# Shaping a nanobody against the ribonuclease VapC

An asparagine stands out on this face of the bacterial ribonuclease VapC, offering a polar amide on a surface made largely of leucines, valines and alanines. The binder was a nanobody, with substitutions chosen by a script. Nothing was tested at the bench: all structures and binding effects are a model's predictions.

Target: MSRAVLDASALLALLNQEVGAEKVAPFLADAAISTVNLAEVVTRLALAGMPESAIREVLNVLPLETVLFDVEQSIEVGLLAPATRPSGLSLGDRVCLVLARRLDATAVTADQAWADIDAGVSVKLIR

Starting nanobody: QVQLVESGGGLVQPGGSLRLSCAASGSSGLVLKMGWYRQAPGEQRESVASMGLLGPATYADSVKGRFTISRDNAKNTVALQMNSLKPEDTAVYYCHALVLAGFGFKNYWGQGTQVTVSS

Predicted complex (target, then binder):
């Protein structure tokens, strides 16, 4: 498997065993996630009522490389907006795409809006 | 290794209630899903109810509206409240957990607890 970068929807699908979760698991051997997308995942867990101690345990056992979001990535994310605007991708989606491009990795998502993105990044739809 | 310890089985009259409980312990790994299966004599094991980290609960058609699964993610425990029990609910009930450990999934099973519904 090539290296992967997960967006929040892909990681949440794995955690909650949603449709497509089985397609995320093979990528875990060499996977990364941006701290921005991780914040989205933690947000969803907190809104679902998961206490902090449980959230920390989930993060502790996940075999993911976390990558800090920095100024250069911020610029790249902003510059990606024109190419992704027709598809309606969020800030977090563009964060994931930028990280995948930087790592020469496949962006892994559950969001079908990514199917036809021309952002110079390979995309794997899990459903 | 994850170890699953069940409790709460027993003998009950038709229309009665039981609460099964199961705790997962012992190992590193993320418990993604917990649930209950049952097996009556001479039959294949069947899924009864399950719940992921974020829900929602999934139930077999034969128990919907009578059984309720709940999960405490912080303690890795799952419970099955069984109301309006019928003789056809008689079976050994097994706790099940799906665990992510390292780069793979593994299924774990409890030893089973007998539920008997009879007059």
């Amino acid at each position: 498997m090539s290296r992967a970068v997960l967006d929040a929807s892909a990681l949440l699908a794995l955690l909650n065993q949603e449709v497509g979760a089985e397609k995320v698991a093979p990528f875990l051997a060499d996977a990364a996630i941006s701290t921005v997308n991780l914040a989205e995942v933690v947000t969803r867990l907190a809104l679902a009522g998961m206490p902090e101690s449980a959230i920390r345990e989930v993060l502790n056992v996940l075999p993911l490389e976390t990558v800090l979001f920095d100024v250069e990535q911020s610029i790249e994310v902003g510059l990606l907006a024109p190419a992704t605007r027709p598809s309606g991708l969020s800030l977090g989606d563009r964060v994931c795409l930028v990280l995948a491009r930087r790592l020469d990795a496949t962006a892994v998502t559950a969001d079908q809006a990514w199917a036809d993105i021309d952002a110079g990044v390979s995309v794997k739809l899990i459903r | 290794q994850v170890q699953l310890v069940e409790s709460g089985g027993g003998l009950v009259q038709p229309g009665g209630s039981l609460r099964l409980s199961c705790a997962a312990s012992g190992s590193s790994g993320l418990v993604l899903k917990m649930g209950w299966y049952r097996q009556a004599p001479g039959e294949q094991r069947e899924s009864v109810a399950s719940m992921g980290l974020l829900g929602p609960a999934t139930y077999a058609d034969s128990v919907k509206g009578r059984f309720t699964i709940s999960r405490d993610n912080a303690k890795n425990t799952v419970a099955l409240q069984m109301n309006s029990l019928k003789p056809e609910d008689t079976a050994v009930y097994y706790c099940h957990a799906l665990v992510l450990a390292g780069f793979g999934f593994k299924n774990y099973w409890g030893q089973g607890t007998q539920v008997t519904v009879s007059s």

Numbering is sequential along each chain, not by an antibody scheme. The asparagine is target N16, which initially hydrogen-bonded to the backbone of binder L53, L54 and G55 in CDR2. CDR1 and CDR3 covered nearby, mostly nonpolar surface.

## 1. L32M/G52M/L98A/F105D

Binder L32 lay against target L15 and Q17, G52 grazed target N16, L98 met target Q17, and F105 covered target L14 and A25. The modelled interaction got weaker, and the candidate could not be placed reliably. Putting a charge on a nonpolar patch may have hurt, but the substitutions were not separated.

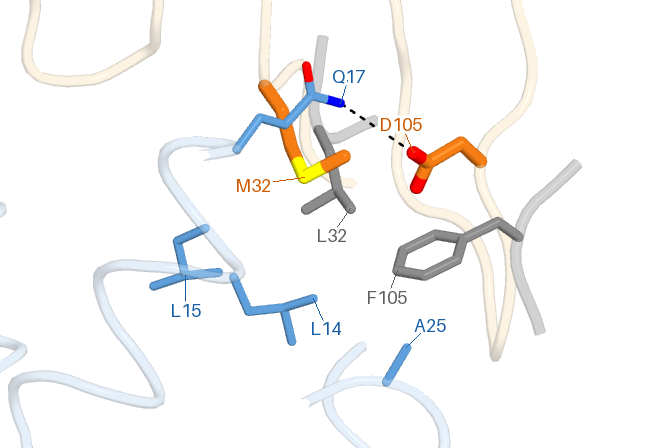
L32M and F105D near target L14, L15, Q17 and A25, with old side chains gray, new ones orange and target residues blue. The close-ups each come from a single predicted structure, whose polar contacts are dashed; the text goes by what most predictions agree on, which may be fewer bonds.

## 2. L53H/L100I

Binder L53 contacted target L15 and M50 while bonding to N16, and CDR3's L100 rested on target L28. This pair came out behind in the prediction, with no dependable pose. A polar histidine plausibly suited that greasy spot less than leucine.

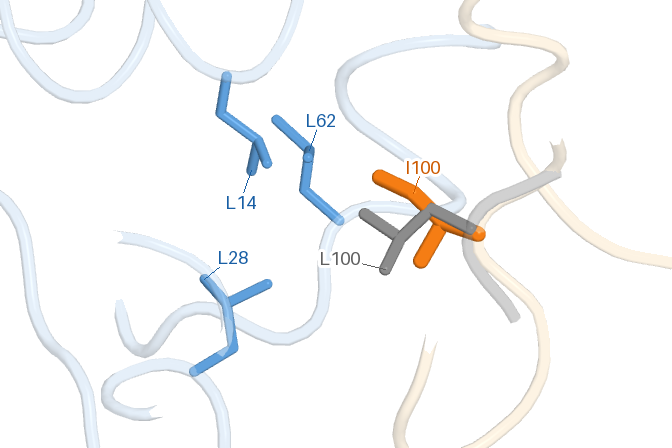
L100I overlaid on the earlier pose, with target L14, L28 and L62.

## 3. L54I/F103Y

Binder L54 touched target N16 and L45, while CDR3's F103 spanned target L28, A29 and P63. Predicted affinity increased greatly, making this the running best.

I54 kept its backbone bond to target N16 and lay against L45 and A48; Y103 retained the phenylalanine's partners. Binder L53 gained a backbone-to-backbone hydrogen bond with target L15 and a contact with V58, although binder G55 lost its bond to N16. The branched isoleucine may have reseated CDR2, but neither substitution was tried alone.

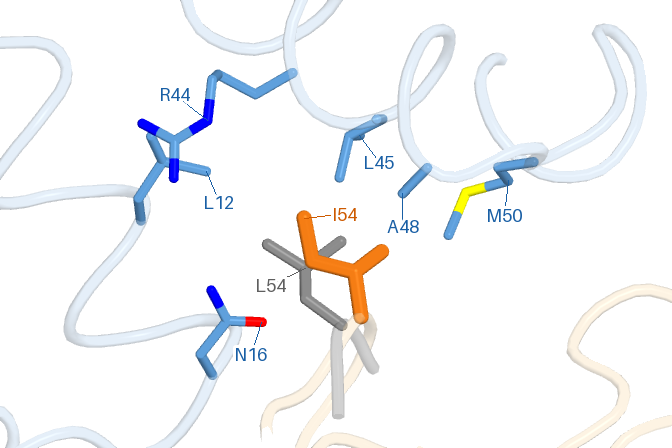
L54I among target L12, N16, R44, L45, A48 and M50.

## 4. L30I/K33T/A101R/F105V

In CDR1, L30 touched target V58 and V61, and K33 touched target Q17. Binder A101 had no steady partner, while F105 now covered target L14, A25 and L28. The candidate came out behind the running best in the prediction.

I30 added target L15 and L62, but T33 only brushed Q17, V105 only brushed A25, and R101 stayed unengaged. Binder L53 lost its bond to target L15. The shorter side chains probably gave up useful surface.

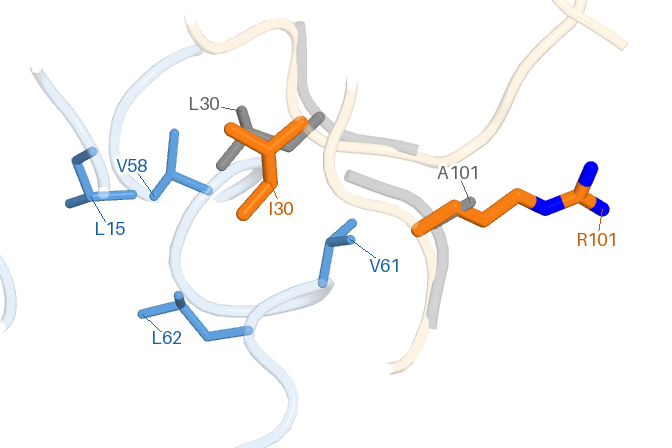
L30I and A101R, shown with target L15, V58, V61 and L62.

## 5. L53F/L100I/G102S/F105L

Binder L53 sat among target L15, M50 and V58, and F105 on its nonpolar patch. L100 skimmed the surface around target L28 and P63, and G102 skimmed P63. Predicted affinity decreased sharply, and no trustworthy complex emerged. A ring at binder position 53 may have been too bulky, though the CDR3 changes could also be responsible.

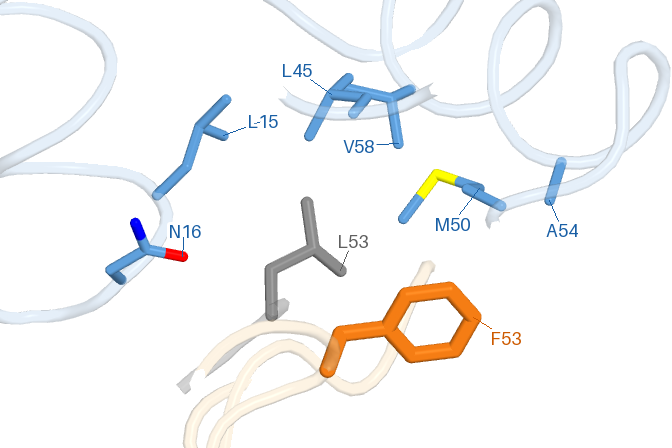
L53F beside target L15, N16, L45, M50, A54 and V58.

## 6. G29S/L32Q/L53G/G55K

Binder G29 and G55 lightly touched target V61 and N16 respectively, while L32 and L53 both leaned on target L15. The modelled interaction got much weaker, leaving the pose uncertain. Removing both leucines likely stripped nonpolar cover from target L15.

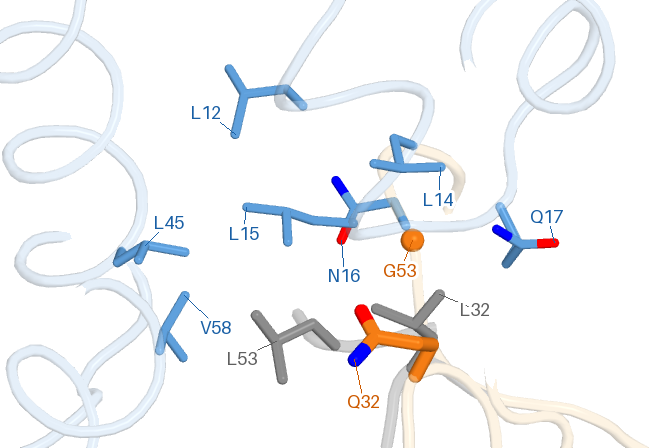
L53G and L32Q overlaid on the earlier pose, with target residues including L15, N16, Q17 and V58.

## 7. L30I/L32T/G102R/F105I

Binder L30 met target V58 and V61, L32 met target L15 and Q17, G102 grazed target P63, and F105 covered target L14, A25 and L28. Predicted affinity decreased.

I30 again broadened its reach, but T32 lost target Q17, and I105 and R102 made only glancing contact. Binder Y103 slipped off target L28 and A29. Smaller residues at positions 32 and 105 seemingly could not span the same surface.

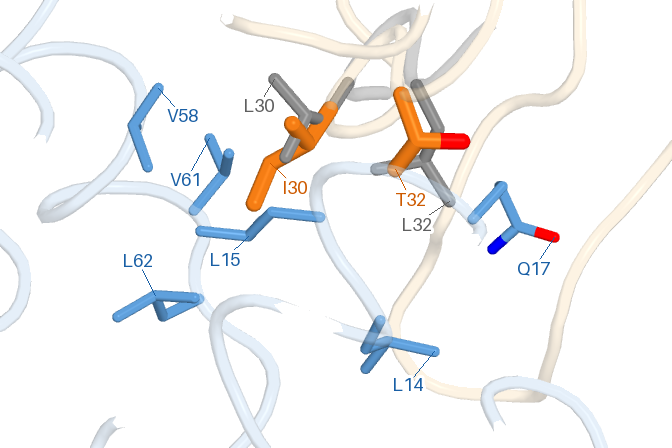
L30I and L32T with target L14, L15, Q17, V58, V61 and L62.

## 8. L30I/A57T/Y103V/N107D

Binder L30 rested on target V58 and V61, and Y103 on target L28, A29 and P63. Binder A57 and N107 had no steady contacts. This candidate came out ahead in the prediction and became the running best.

I30 joined target L15, V58, V61 and L62. V103 kept only target L28, binder L100 settled against target P63, and T57 and D107 stayed unengaged. Fuller nonpolar contact at position 30 may have helped, this time with binder L32 and F105 intact, but its contribution was never isolated.

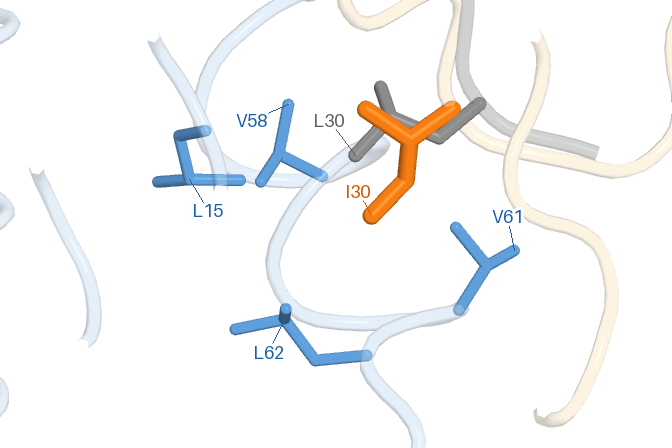
L30I with target L15, V58, V61 and L62.

## 9. P56R/V103S

CDR2's P56 brushed target N16 and E18, and binder V103 touched target L28. The modelled interaction got weaker.

R56 hydrogen-bonded to target N16 and the Q17 backbone, and lay along E18. However, S103 had no steady partner, binder L100 left target P63, and binder I54 traded target R44 and A48 for L12 and N16. The new polar bonds apparently did not repay those losses.

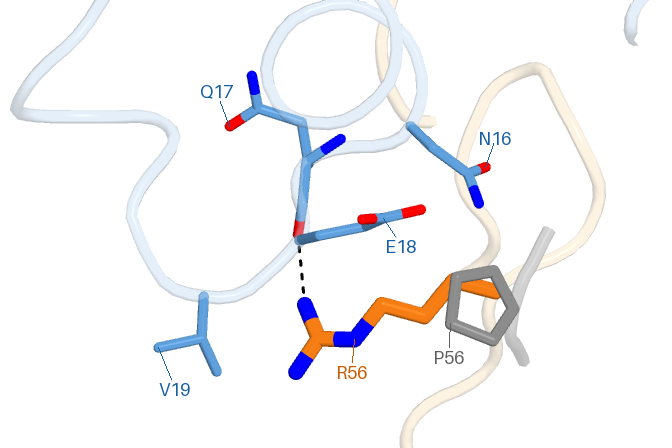
P56R near target N16, Q17, E18 and V19.

## 10. G52A/G104L

Binder G52 grazed target L15 and N16, while CDR3's G104 had no steady contact. The prediction put this candidate far behind.

A52 pressed against target N16, and L104 found no partner. Binder L53 lost its hydrogen bonds to target L15 and N16, and binder K33 left target Q17. Even a methyl group may have crowded CDR2 out of position.

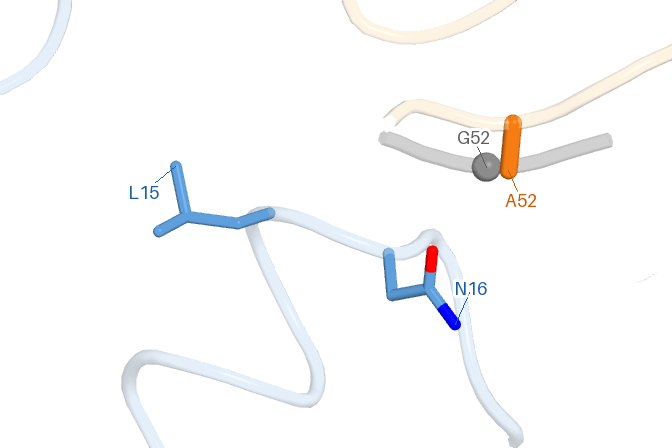
G52A beside target L15 and N16.

## 11. S28F/L32T/I54P/G55L

Binder S28 skimmed target V61, and L32 touched target L15 and Q17. Binder I54 lay against target R44, L45 and A48 and, like G55, bonded to N16 through its backbone. Predicted affinity decreased steeply, with no reliable placement. Proline lacks a backbone NH and leucine is less flexible than glycine, so either could have disrupted the loop.

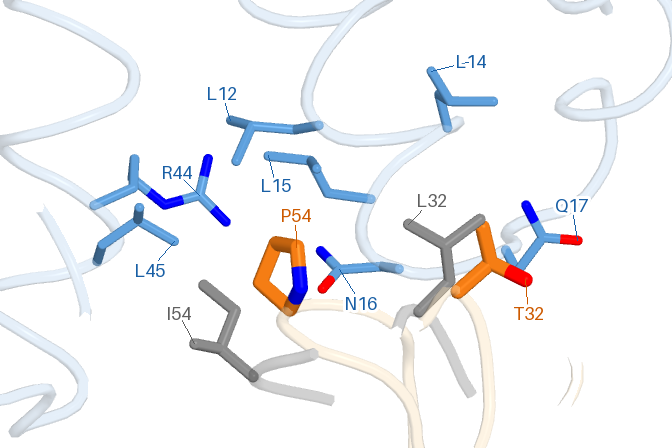
I54P and L32T overlaid on the earlier pose, with target residues including L15, N16, Q17, R44 and L45.

## 12. K33N/L53F/L100F/F105Y

Binder K33 touched target Q17, L53 met target L15, N16 and M50, L100 bridged target L28 and P63, and F105 covered target L14, A25 and L28. The modelled interaction got far weaker, and its geometry was unresolved. Larger rings may have overfilled the interface, although no single cause can be identified.

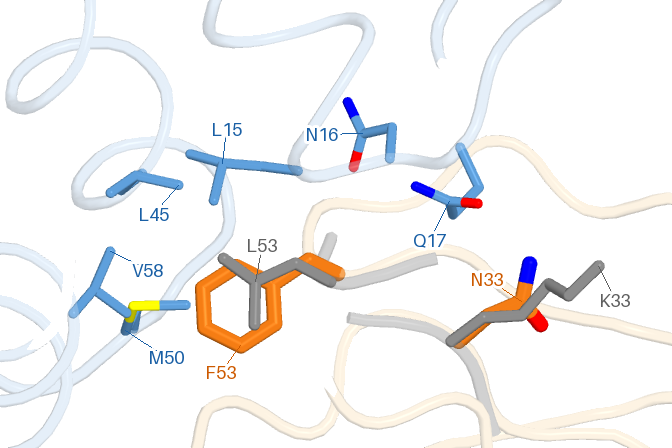
L53F and K33N with target L15, N16, Q17, L45, M50 and V58.

## 13. G52A/P56R

Binder G52 and P56 both lightly touched target N16, with G52 also near L15 and P56 near E18. Together the substitutions came out behind in the prediction.

R56 formed the same bonds as before, while A52 again pressed on target N16. Binder L53 again lost its hydrogen bonds, and I30 left target L15. Since G52A was the substitution shared with candidate 10, alanine is the likely cause of the broken bonds.

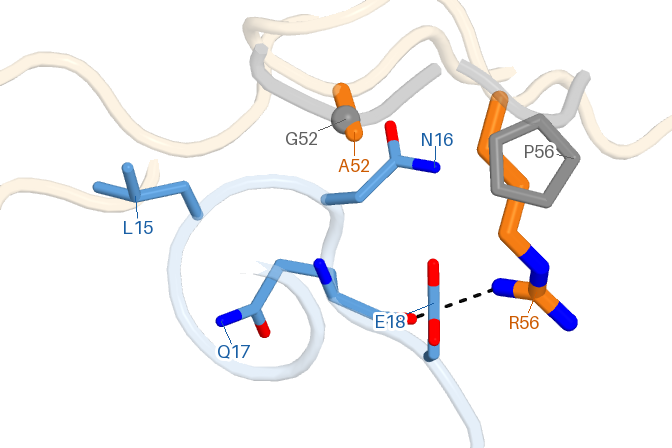
P56R and G52A with target L15, N16, Q17 and E18.

## 14. S28I/L53V

Binder S28 grazed target V61, while L53 contacted target L15 and M50 and bonded to L15 and N16. Predicted affinity decreased substantially, without a credible pose. Every candidate replacing L53 fared poorly, whether with histidine, phenylalanine, glycine or valine. That suggests leucine's particular shape mattered, though other substitutions always came along.

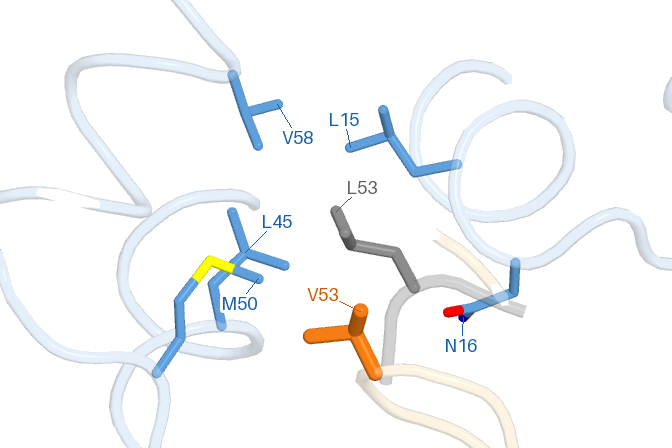
L53V among target L15, N16, L45, M50 and V58.

## 15. V103T/F105D

Binder V103 touched target L28, and F105 covered target L14, A25 and L28. The modelled interaction got weaker.

T103 kept target L28 and added P63, which binder L100 lost, while D105 made no steady contact. Losing the ring probably mattered most, as a short, charged aspartate is a poor match for that nonpolar patch.

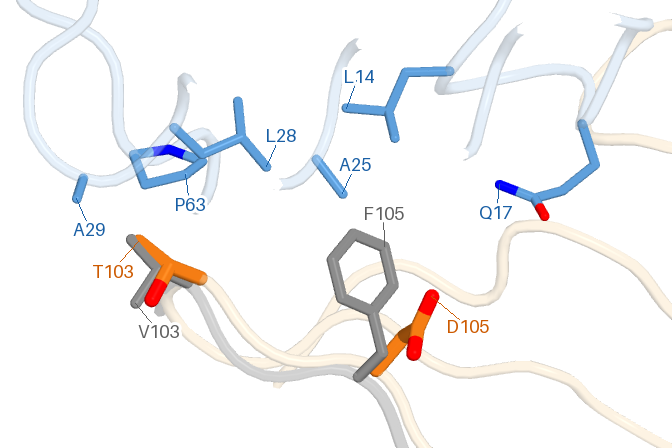
V103T and F105D with target L14, Q17, A25, L28, A29 and P63.

## What the predictions favor

Candidate 8 was the overall best, carrying L30I/L54I/A57T/F103V/N107D relative to the start. Its predicted affinity was far higher, and its interface was confidently modelled.

Final nanobody: QVQLVESGGGLVQPGGSLRLSCAASGSSGIVLKMGWYRQAPGEQRESVASMGLIGPTTYADSVKGRFTISRDNAKNTVALQMNSLKPEDTAVYYCHALVLAGVGFKDYWGQGTQVTVSS

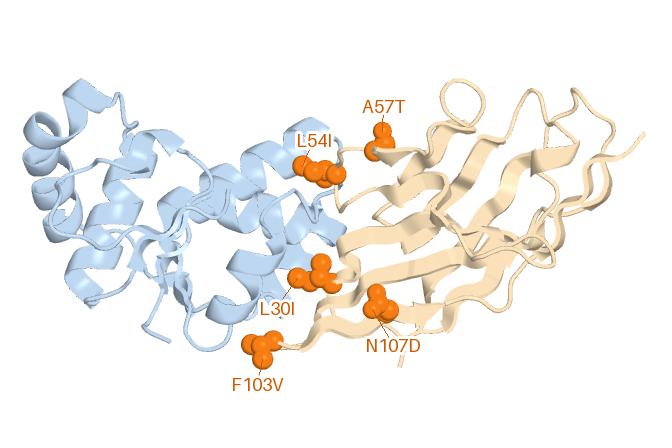
The final complex, with the target pale blue, the binder pale orange and side chains differing from the start as orange spheres.

The predictions favor a CDR2 whose backbone hydrogen-bonds to target L15 and N16. That goes with glycine at binder positions 52 and 55, leucine at 53 against target L15 and M50, and isoleucine at 54 against target R44, L45 and A48.

Around this loop, they favor nonpolar cover. Binder I30 meets target L15, V58, V61 and L62, while binder L32, K33 and L98 surround target Q17. In CDR3, L100 and a nonpolar residue at 103 cover target L28, and phenylalanine at 105 spans target L14, A25 and L28. Framework N73 and A74 rest on target M50 and P51.

With the caveat that substitutions always came in groups, the predictions argue against adding a side chain at binder position 52, replacing L53, shrinking L32, putting a small or charged residue at 105, or gaining polar bonds at the expense of existing nonpolar contacts.